Substitutions in a nanobody against ribosome-binding factor A

A threonine, the first of a pair near the end of a helix, marks the patch of Myxococcales ribosome-binding factor A considered here. Around it lie charged and aliphatic helix residues, a loop and a short strand.

Target sequence: MAGEVKRASRVAEGIREELSLLLTTRVRDPRLSGVLVSRVALTDDLRSARVYFRLLEGGDGDRIEAAKTGLSKAAGLLRKELGAKLKLRVVPELRFTYDEGQEARDRIDALLEEVRRERKPGE

Starting nanobody (VHH): QVQLQESGGGLVQAGGSLRLSCAASGSISSFYYMGWYRQAPGKQREFVAISNLVNPSDAGSVKGRFTISRDNAKNTVYLQMNSLEPEDTAVYYCNVVRLDRNYWGQGTQVTVSA

Modelled complex:
Amino acid sequence: MAGEVKRASRVAEGIREELSLLLTTRVRDPRLSGVLVSRVALTDDLRSARVYFRLLEGGDGDRIEAAKTGLSKAAGLLRKELGAKLKLRVVPELRFTYDEGQEARDRIDALLEEVRRERKPGE
Amino acid sequence: QVQLQESGGGLVQAGGSLRLSCAASGSISSFYYMGWYRQAPGKQREFVAISNLVNPSDAGSVKGRFTISRDNAKNTVYLQMNSLEPEDTAVYYCNVVRLDRNYWGQGTQVTVSA
């Protein structure tokens, strides 16, 4: 159990990093512009990955559905590149879910950074 | 730590043009996304445009009047704003992203007079 959780977490982080790069370098679908992978959750058997994403422009229902459609269209390419880059024997299926919680947190963090930058350097 | 330096804001008459610049410096030399948001008084921050790492051209614009571009070698993003109107008046913020980390500039004021 503990060893499987540690391996799943490590593979999940590798997937998050590679998907982030691939979405900005290999996929030219306009529906995927501004997609940011916030986290990845793998099943214990490493066969399925839930990819949480958000949109830098913010998301309404239509924009979120367009992004999900584009991600689904790109899934084959993404899985192929993941397998090659991460040397995975079995590449998990990708399921895409909009990360509503991360969107709220990112908005708060952006406001806090604005306050910090208005302060003197060195604080 | 990433530092962002915005420039190019100012006062312009309706119908005019401005070009905003944002140079990113610090420990990260490449960003997955570089882009612009704006915030008018009393309103929420609004997305303007974004450019990704290998497609330095336009993604998202205000009805075709704004064009984004970036120079990856300089970690600099530009926003060309044409046919400006009073409703474009806002503080424009540079935003850069690598992985899940967001970095924001201090903002540059754009004021469009009638």

All structures and binding changes here are computed, and none is confirmed by measurement. Numbering is sequential along each chain. Every substitution is in the nanobody, and each mutant is built on and compared with the current lead. The first lead is the starting design, which has no reliably modelled pose.

1. Problem: Estimate whether N55->Y, in CDR2, improves, impairs or maintains binding. Solution: It likely impairs binding. A small polar amide becomes a large aromatic ring, but neither version docks convincingly, so contacts cannot explain the difference. The starting design remains the lead.

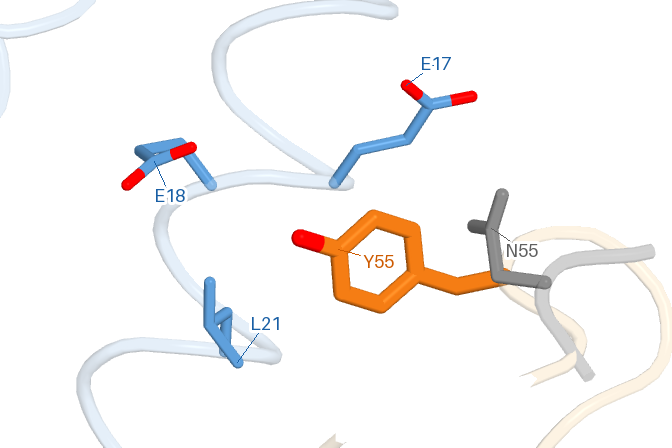
N55->Y near target E17, E18 and L21, with the old binder overlaid on the new pose; in close-ups the old side chain is gray, the new one orange and target residues blue. Dashes in these pictures mark polar contacts in a single prediction; the discussion ignores those that don't recur across predictions.

2. Problem: Is V54->Y, also in CDR2, predicted to leave binding intact? Solution: No, modelled binding is weaker. Tyrosine adds bulk and a hydroxyl in place of a compact branched side chain. The pose stays uncertain, leaving the cause unknown, and V54 is kept.

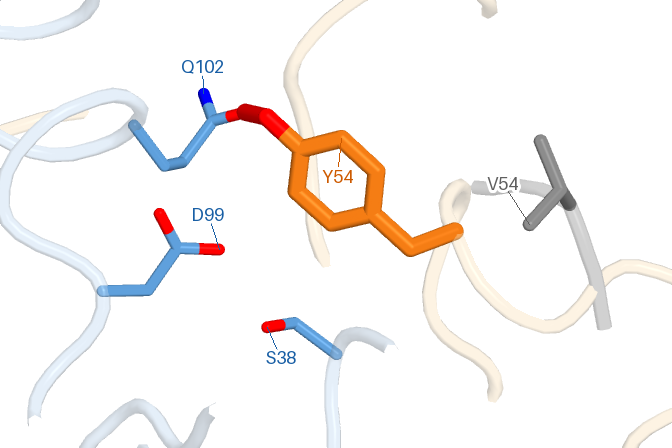
V54->Y near target S38, D99 and Q102, with the old binder overlaid on the new pose.

3. Problem: Is it correct to say that the CDR2 mutant I50->D + N55->L outperforms the current lead in predicted binding? Solution: No, it is expected to underperform. One position trades a hydrophobic side chain for a charge, while the other becomes hydrophobic. With no dependable pose, neither can be singled out, and both are dropped.

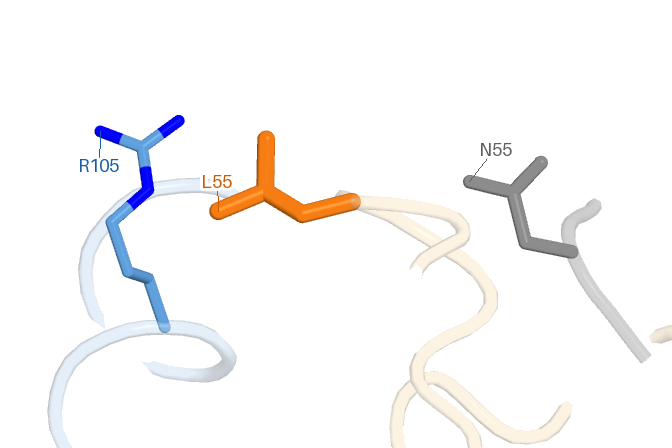
N55->L near target R105, with the old binder overlaid on the new pose.

4. Problem: Estimate how N52->A + D100->G, in CDR2 and CDR3, affects binding. Solution: It likely impairs binding. Both substitutions remove polar groups, and glycine also frees the backbone. There is still no settled interface from which to read a cause, and the lead is unchanged.

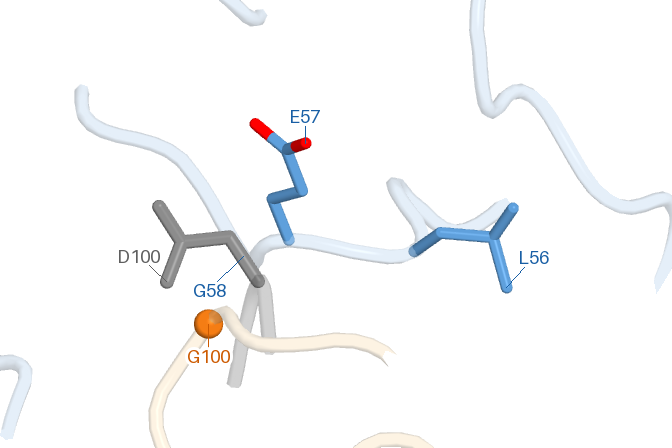
D100->G near target L56, E57 and G58, with the old binder overlaid on the new pose.

5. Problem: Does M34->V + D58->Y, in CDR1 and CDR2, leave modelled binding intact? Solution: Yes, and it is predicted to improve it. The nanobody now takes a defined pose, although neither V34 nor Y58 touches the target consistently. Contacts therefore do not explain the gain. An indirect effect on loop shape or surface charge is possible, and the credit cannot be divided. Both substitutions enter the lead.

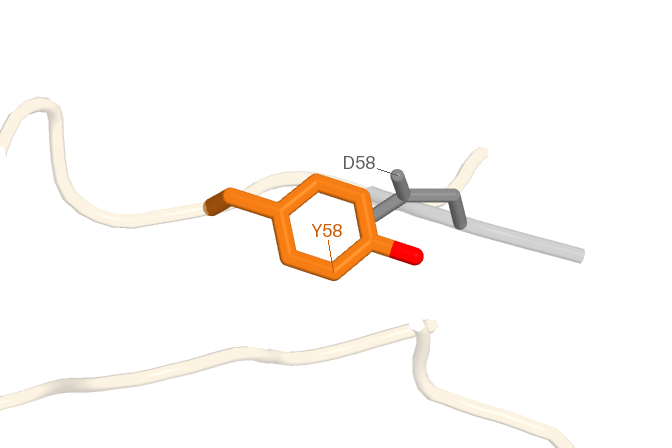
D58->Y with the old binder overlaid on the new pose, and no target residue close enough to draw.

6. Problem: Is the CDR3 mutant D100->Y expected to bind better than the current lead? Solution: No, it is predicted to bind far worse. In the lead, D100 forms a salt bridge with R16 on the target helix. Tyrosine cannot supply that negative charge, and the mutant has no reliable pose. The charge pair may help anchor this lead, though the ring's bulk could also be at fault. D100 stays.

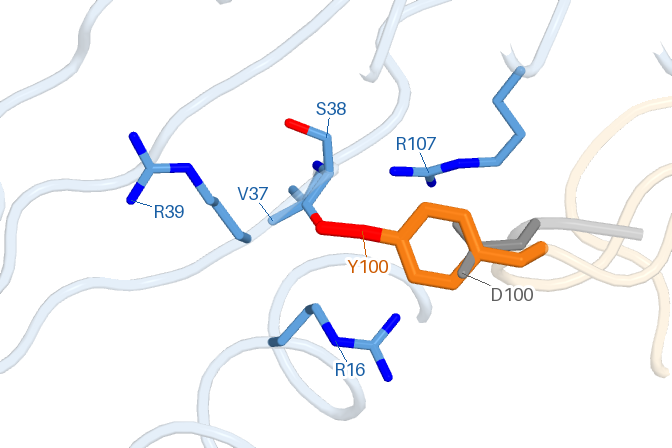
D100->Y among target R16, V37, S38, R39 and R107.

7. Problem: Estimate whether L99->K, in CDR3, improves, impairs or maintains binding. Solution: It likely impairs binding severely. L99 only grazes target R16, E17, S20 and L36, yet with lysine the pose becomes uncertain. A positive charge may sit badly beside R16 and the hydrophobic L36, even with E17 nearby. Light contact evidently does not make a position free to change, and L99 is retained.

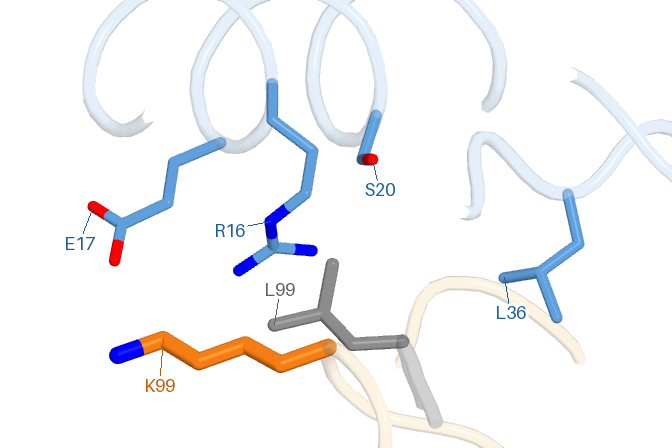
L99->K beside target R16, E17, S20 and L36.

8. Problem: Is N52->H + V54->T, both in CDR2, predicted to leave binding intact? Solution: No, computed binding falls sharply. In the lead, N52 rests against target T24, and V54 against T25 and R28. The mutant loses that defined arrangement. Histidine may crowd T24, or threonine's hydroxyl may suit the neighboring surface less well than valine's methyl. The pair cannot separate these explanations and is discarded.

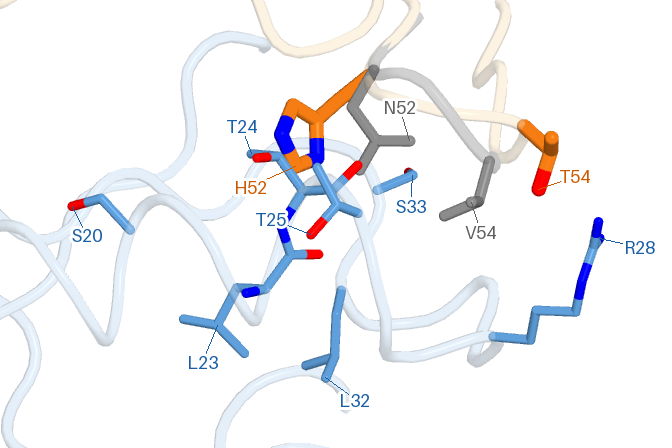
N52->H + V54->T overlaid on the earlier pose, near target T24, T25 and R28.

9. Problem: Does the CDR2 mutant S57->K outperform the current lead in predicted binding? Solution: No, it is expected to underperform. S57 lightly brushes target S33 and E57. Lysine might seem a natural partner for that glutamate, but the mutant yields no trustworthy pose. Perhaps this edge of the interface prefers a small side chain, though such faint contacts settle little. S57 stays.

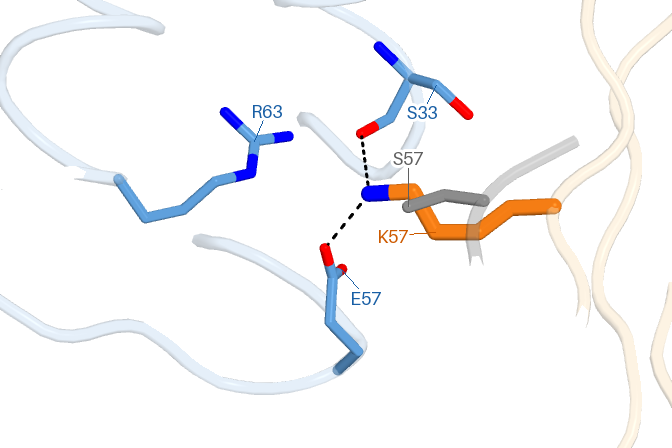
S57->K near target S33, E57 and R63.

10. Problem: Estimate the effect on binding of N55->K + S57->L, both in CDR2. Solution: It likely impairs binding greatly. N55 hydrogen-bonds to the backbone of target V27 and lies against P30 and S33, while S57 skims S33 and E57. The mutant cannot be placed with confidence. Lysine could be repelled by target R28, and leucine again enlarges position 57, but neither effect is isolated. The lead stands.

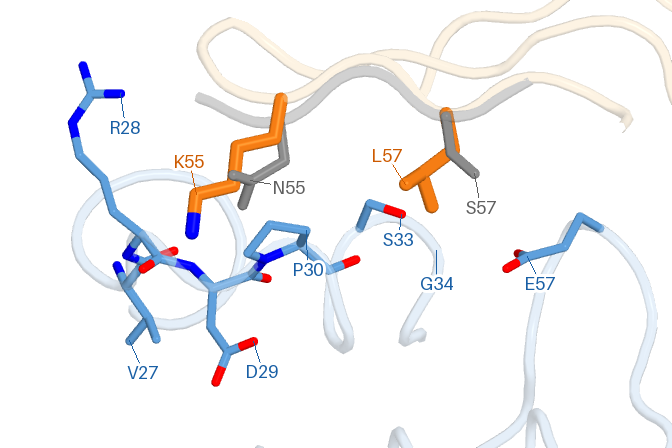
N55->K + S57->L overlaid on the earlier pose, near target V27, R28, P30, S33 and E57.

11. Problem: Does N55->M, in CDR2, leave modelled binding intact? Solution: Yes, and predicted binding improves. The hydrogen bond to target V27 and the contact with P30 disappear, but M55 keeps S33 and now lies against R28. Elsewhere, binder V97 gains contact with target L36. A flexible, uncharged side chain plausibly fits along the aliphatic part of R28 without the charge that lysine brings. The earlier tyrosine and leucine mutants lacked a defined pose, so they say little about this fit, but caution against assuming that any hydrophobic residue will do. M55 joins the lead.

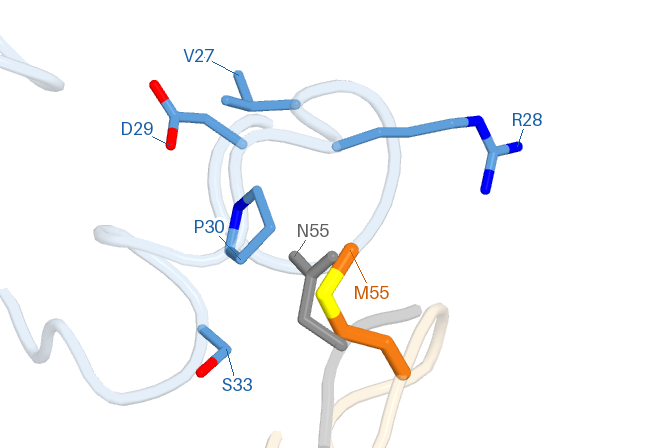
N55->M beside the target loop of V27, R28, D29, P30 and S33.

12. Problem: Is the CDR1 mutant Y32->H predicted to outperform the current lead? Solution: No, modelled binding is weaker. Y32 covers S20, L21 and T24 on the target helix. Histidine keeps S20 and T24 but loses L21. The smaller, more polar ring is probably a poorer partner for that leucine, suggesting that hydrophobic contact matters here. The substitution is not kept.

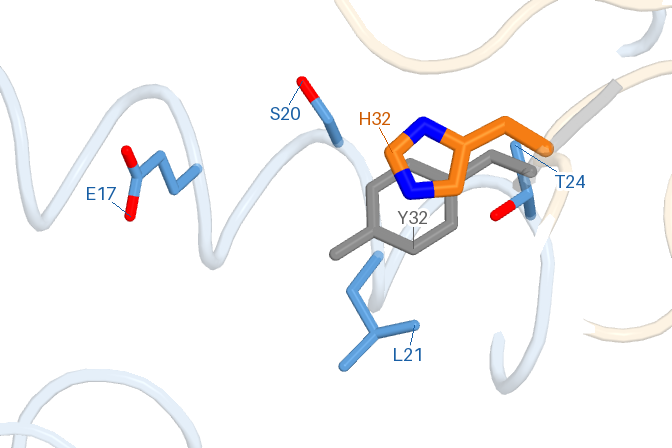
Y32->H against target E17, S20, L21 and T24.

13. Problem: Estimate whether Y33->E + D100->M, in CDR1 and CDR3, improves, impairs or maintains binding. Solution: It likely impairs binding severely. Y33 presses against target T24, G34 and L56 and hydrogen-bonds to the backbone of V35, while D100 pairs with R16. The mutant has no dependable pose. Glutamate would put a charge where a ring sat among uncharged neighbors, and methionine cannot form the salt bridge. Either could account for the loss, and both are dropped.

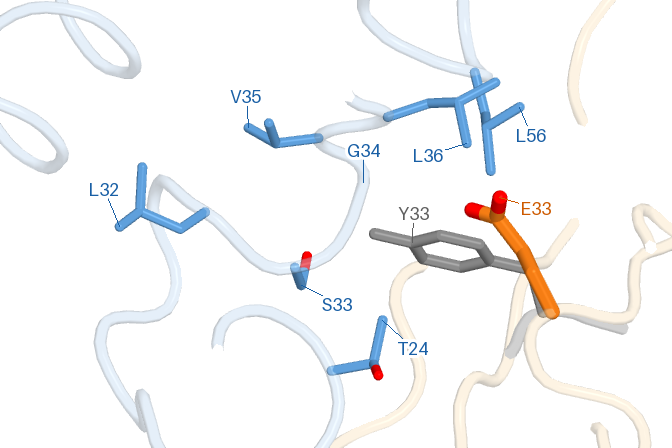
Y33->E overlaid on the earlier pose, near target T24, G34, V35 and L56.

14. Problem: Is N52->T, in CDR2, expected to leave binding intact? Solution: No, predicted binding is much weaker. Threonine is polar and close to asparagine in size, yet the pose that holds N52 against target T24 is no longer reliable. Alanine and histidine also appeared here in poorer mutants, though each with a second substitution. Asparagine's particular shape or its support of the loop may matter; a single contact does not reveal which. N52 stays.

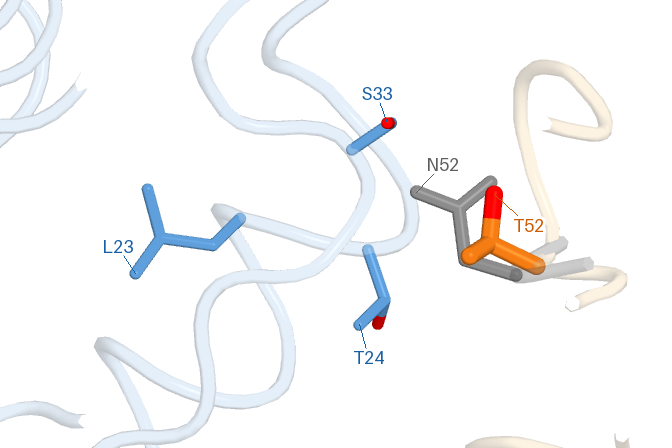
N52->T overlaid on the earlier pose, near target L23, T24 and S33.

15. Problem: Does Y33->D + D100->W, in CDR1 and CDR3, outperform the current lead in predicted binding? Solution: No, it is expected to fall far short. Y33's packing and its bond to the target V35 backbone are again at stake, along with the D100 salt bridge to R16, and no clear pose survives. Aspartate is probably too short and charged to replace the ring. However, substituting D100 alone was already very costly, so the share due to position 33 is unknown. The lead is unchanged.

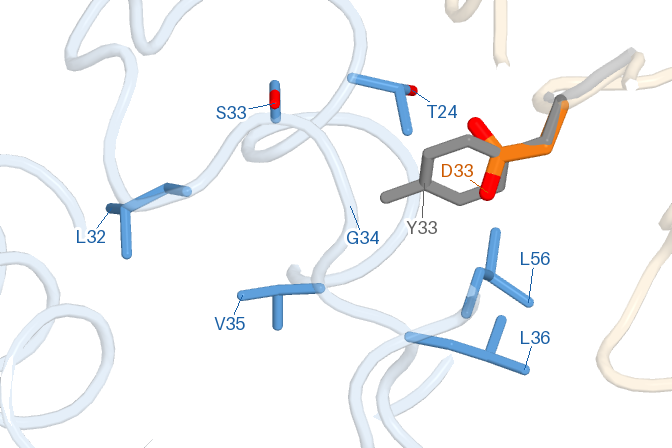
Y33->D overlaid on the earlier pose, near target T24, G34, V35 and L56.

16. Problem: Estimate how Y32->L + L53->A, in CDR1 and CDR2, affects binding. Solution: It likely improves binding greatly. L32 gives up target T24 but keeps S20 and L21, the leucine that histidine lost. A53 preserves both the backbone-to-backbone hydrogen bond with T24 and the contact with T25, so neither needs leucine's bulk. Elsewhere, binder Y33 gains a hydrogen bond to the target G34 backbone, M55 reaches P30, and the L99 backbone bonds to R16 as the D100 salt bridge disappears. The smaller side chains may let the loops settle more snugly, though neither substitution can be credited alone. Both are carried forward.

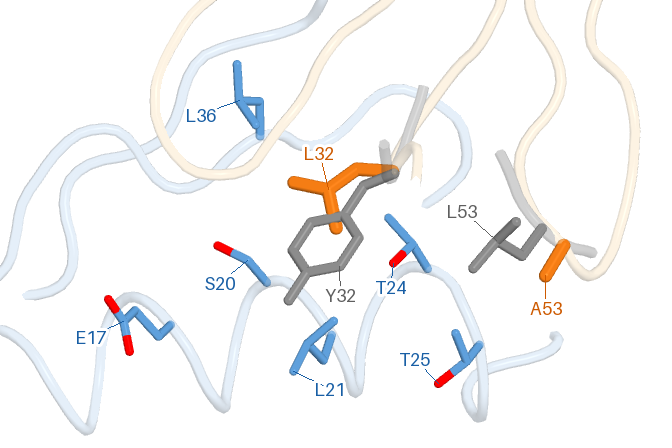
Y32->L + L53->A beside target S20, L21, T24 and T25.

This last mutant is the best design overall, with a confidently modelled interface and far better predicted binding than the start. It carries Y32->L + M34->V + L53->A + N55->M + D58->Y.

Final nanobody: QVQLQESGGGLVQAGGSLRLSCAASGSISSFLYVGWYRQAPGKQREFVAISNAVMPSYAGSVKGRFTISRDNAKNTVYLQMNSLEPEDTAVYYCNVVRLDRNYWGQGTQVTVSA

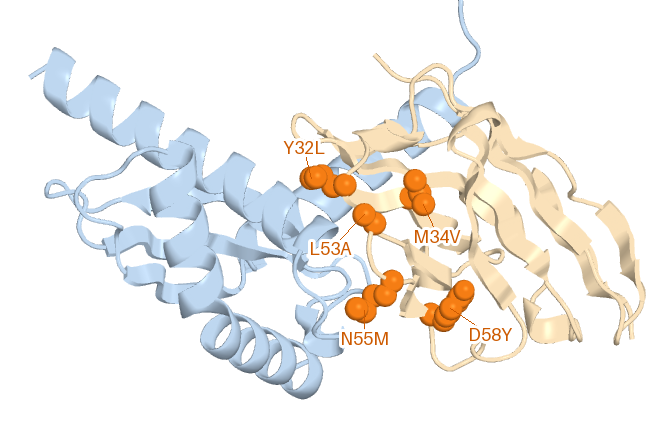
The final complex, with the target pale blue, the binder pale orange and side chains that differ from the start as orange spheres.

The predictions favor a binder that covers the target helix around T24 with uncharged side chains and hydrogen-bonds to exposed backbone nearby. Binder Y33 is central, contacting target T24, G34, V35 and L56 and bonding to the backbones of G34 and V35. Along the helix, the models prefer a hydrophobic residue at binder position 32 facing L21 and asparagine at 52 against T24, while alanine suffices at 53, whose backbone makes the hydrogen bond. Valine at 54 and flexible methionine at 55 cover target T25, R28, P30 and S33.

In CDR3, hydrophobic V97 meets target L36 and L56, and L99 meets R16 and E17. Aspartate remains the favored residue at 100, although its salt bridge is absent from the final model. From the framework, Y37 bonds to the target L56 backbone and F47 rests on E57, while R45 sits near the like charge of target R117, an untested possible liability.

The predictions argue against lysine at binder positions 57 and 99, histidine at 32, threonine at 52 and tyrosine at 100. Less certainly, because they come only in paired substitutions, they also discourage acidic residues at 33 and lysine at 55.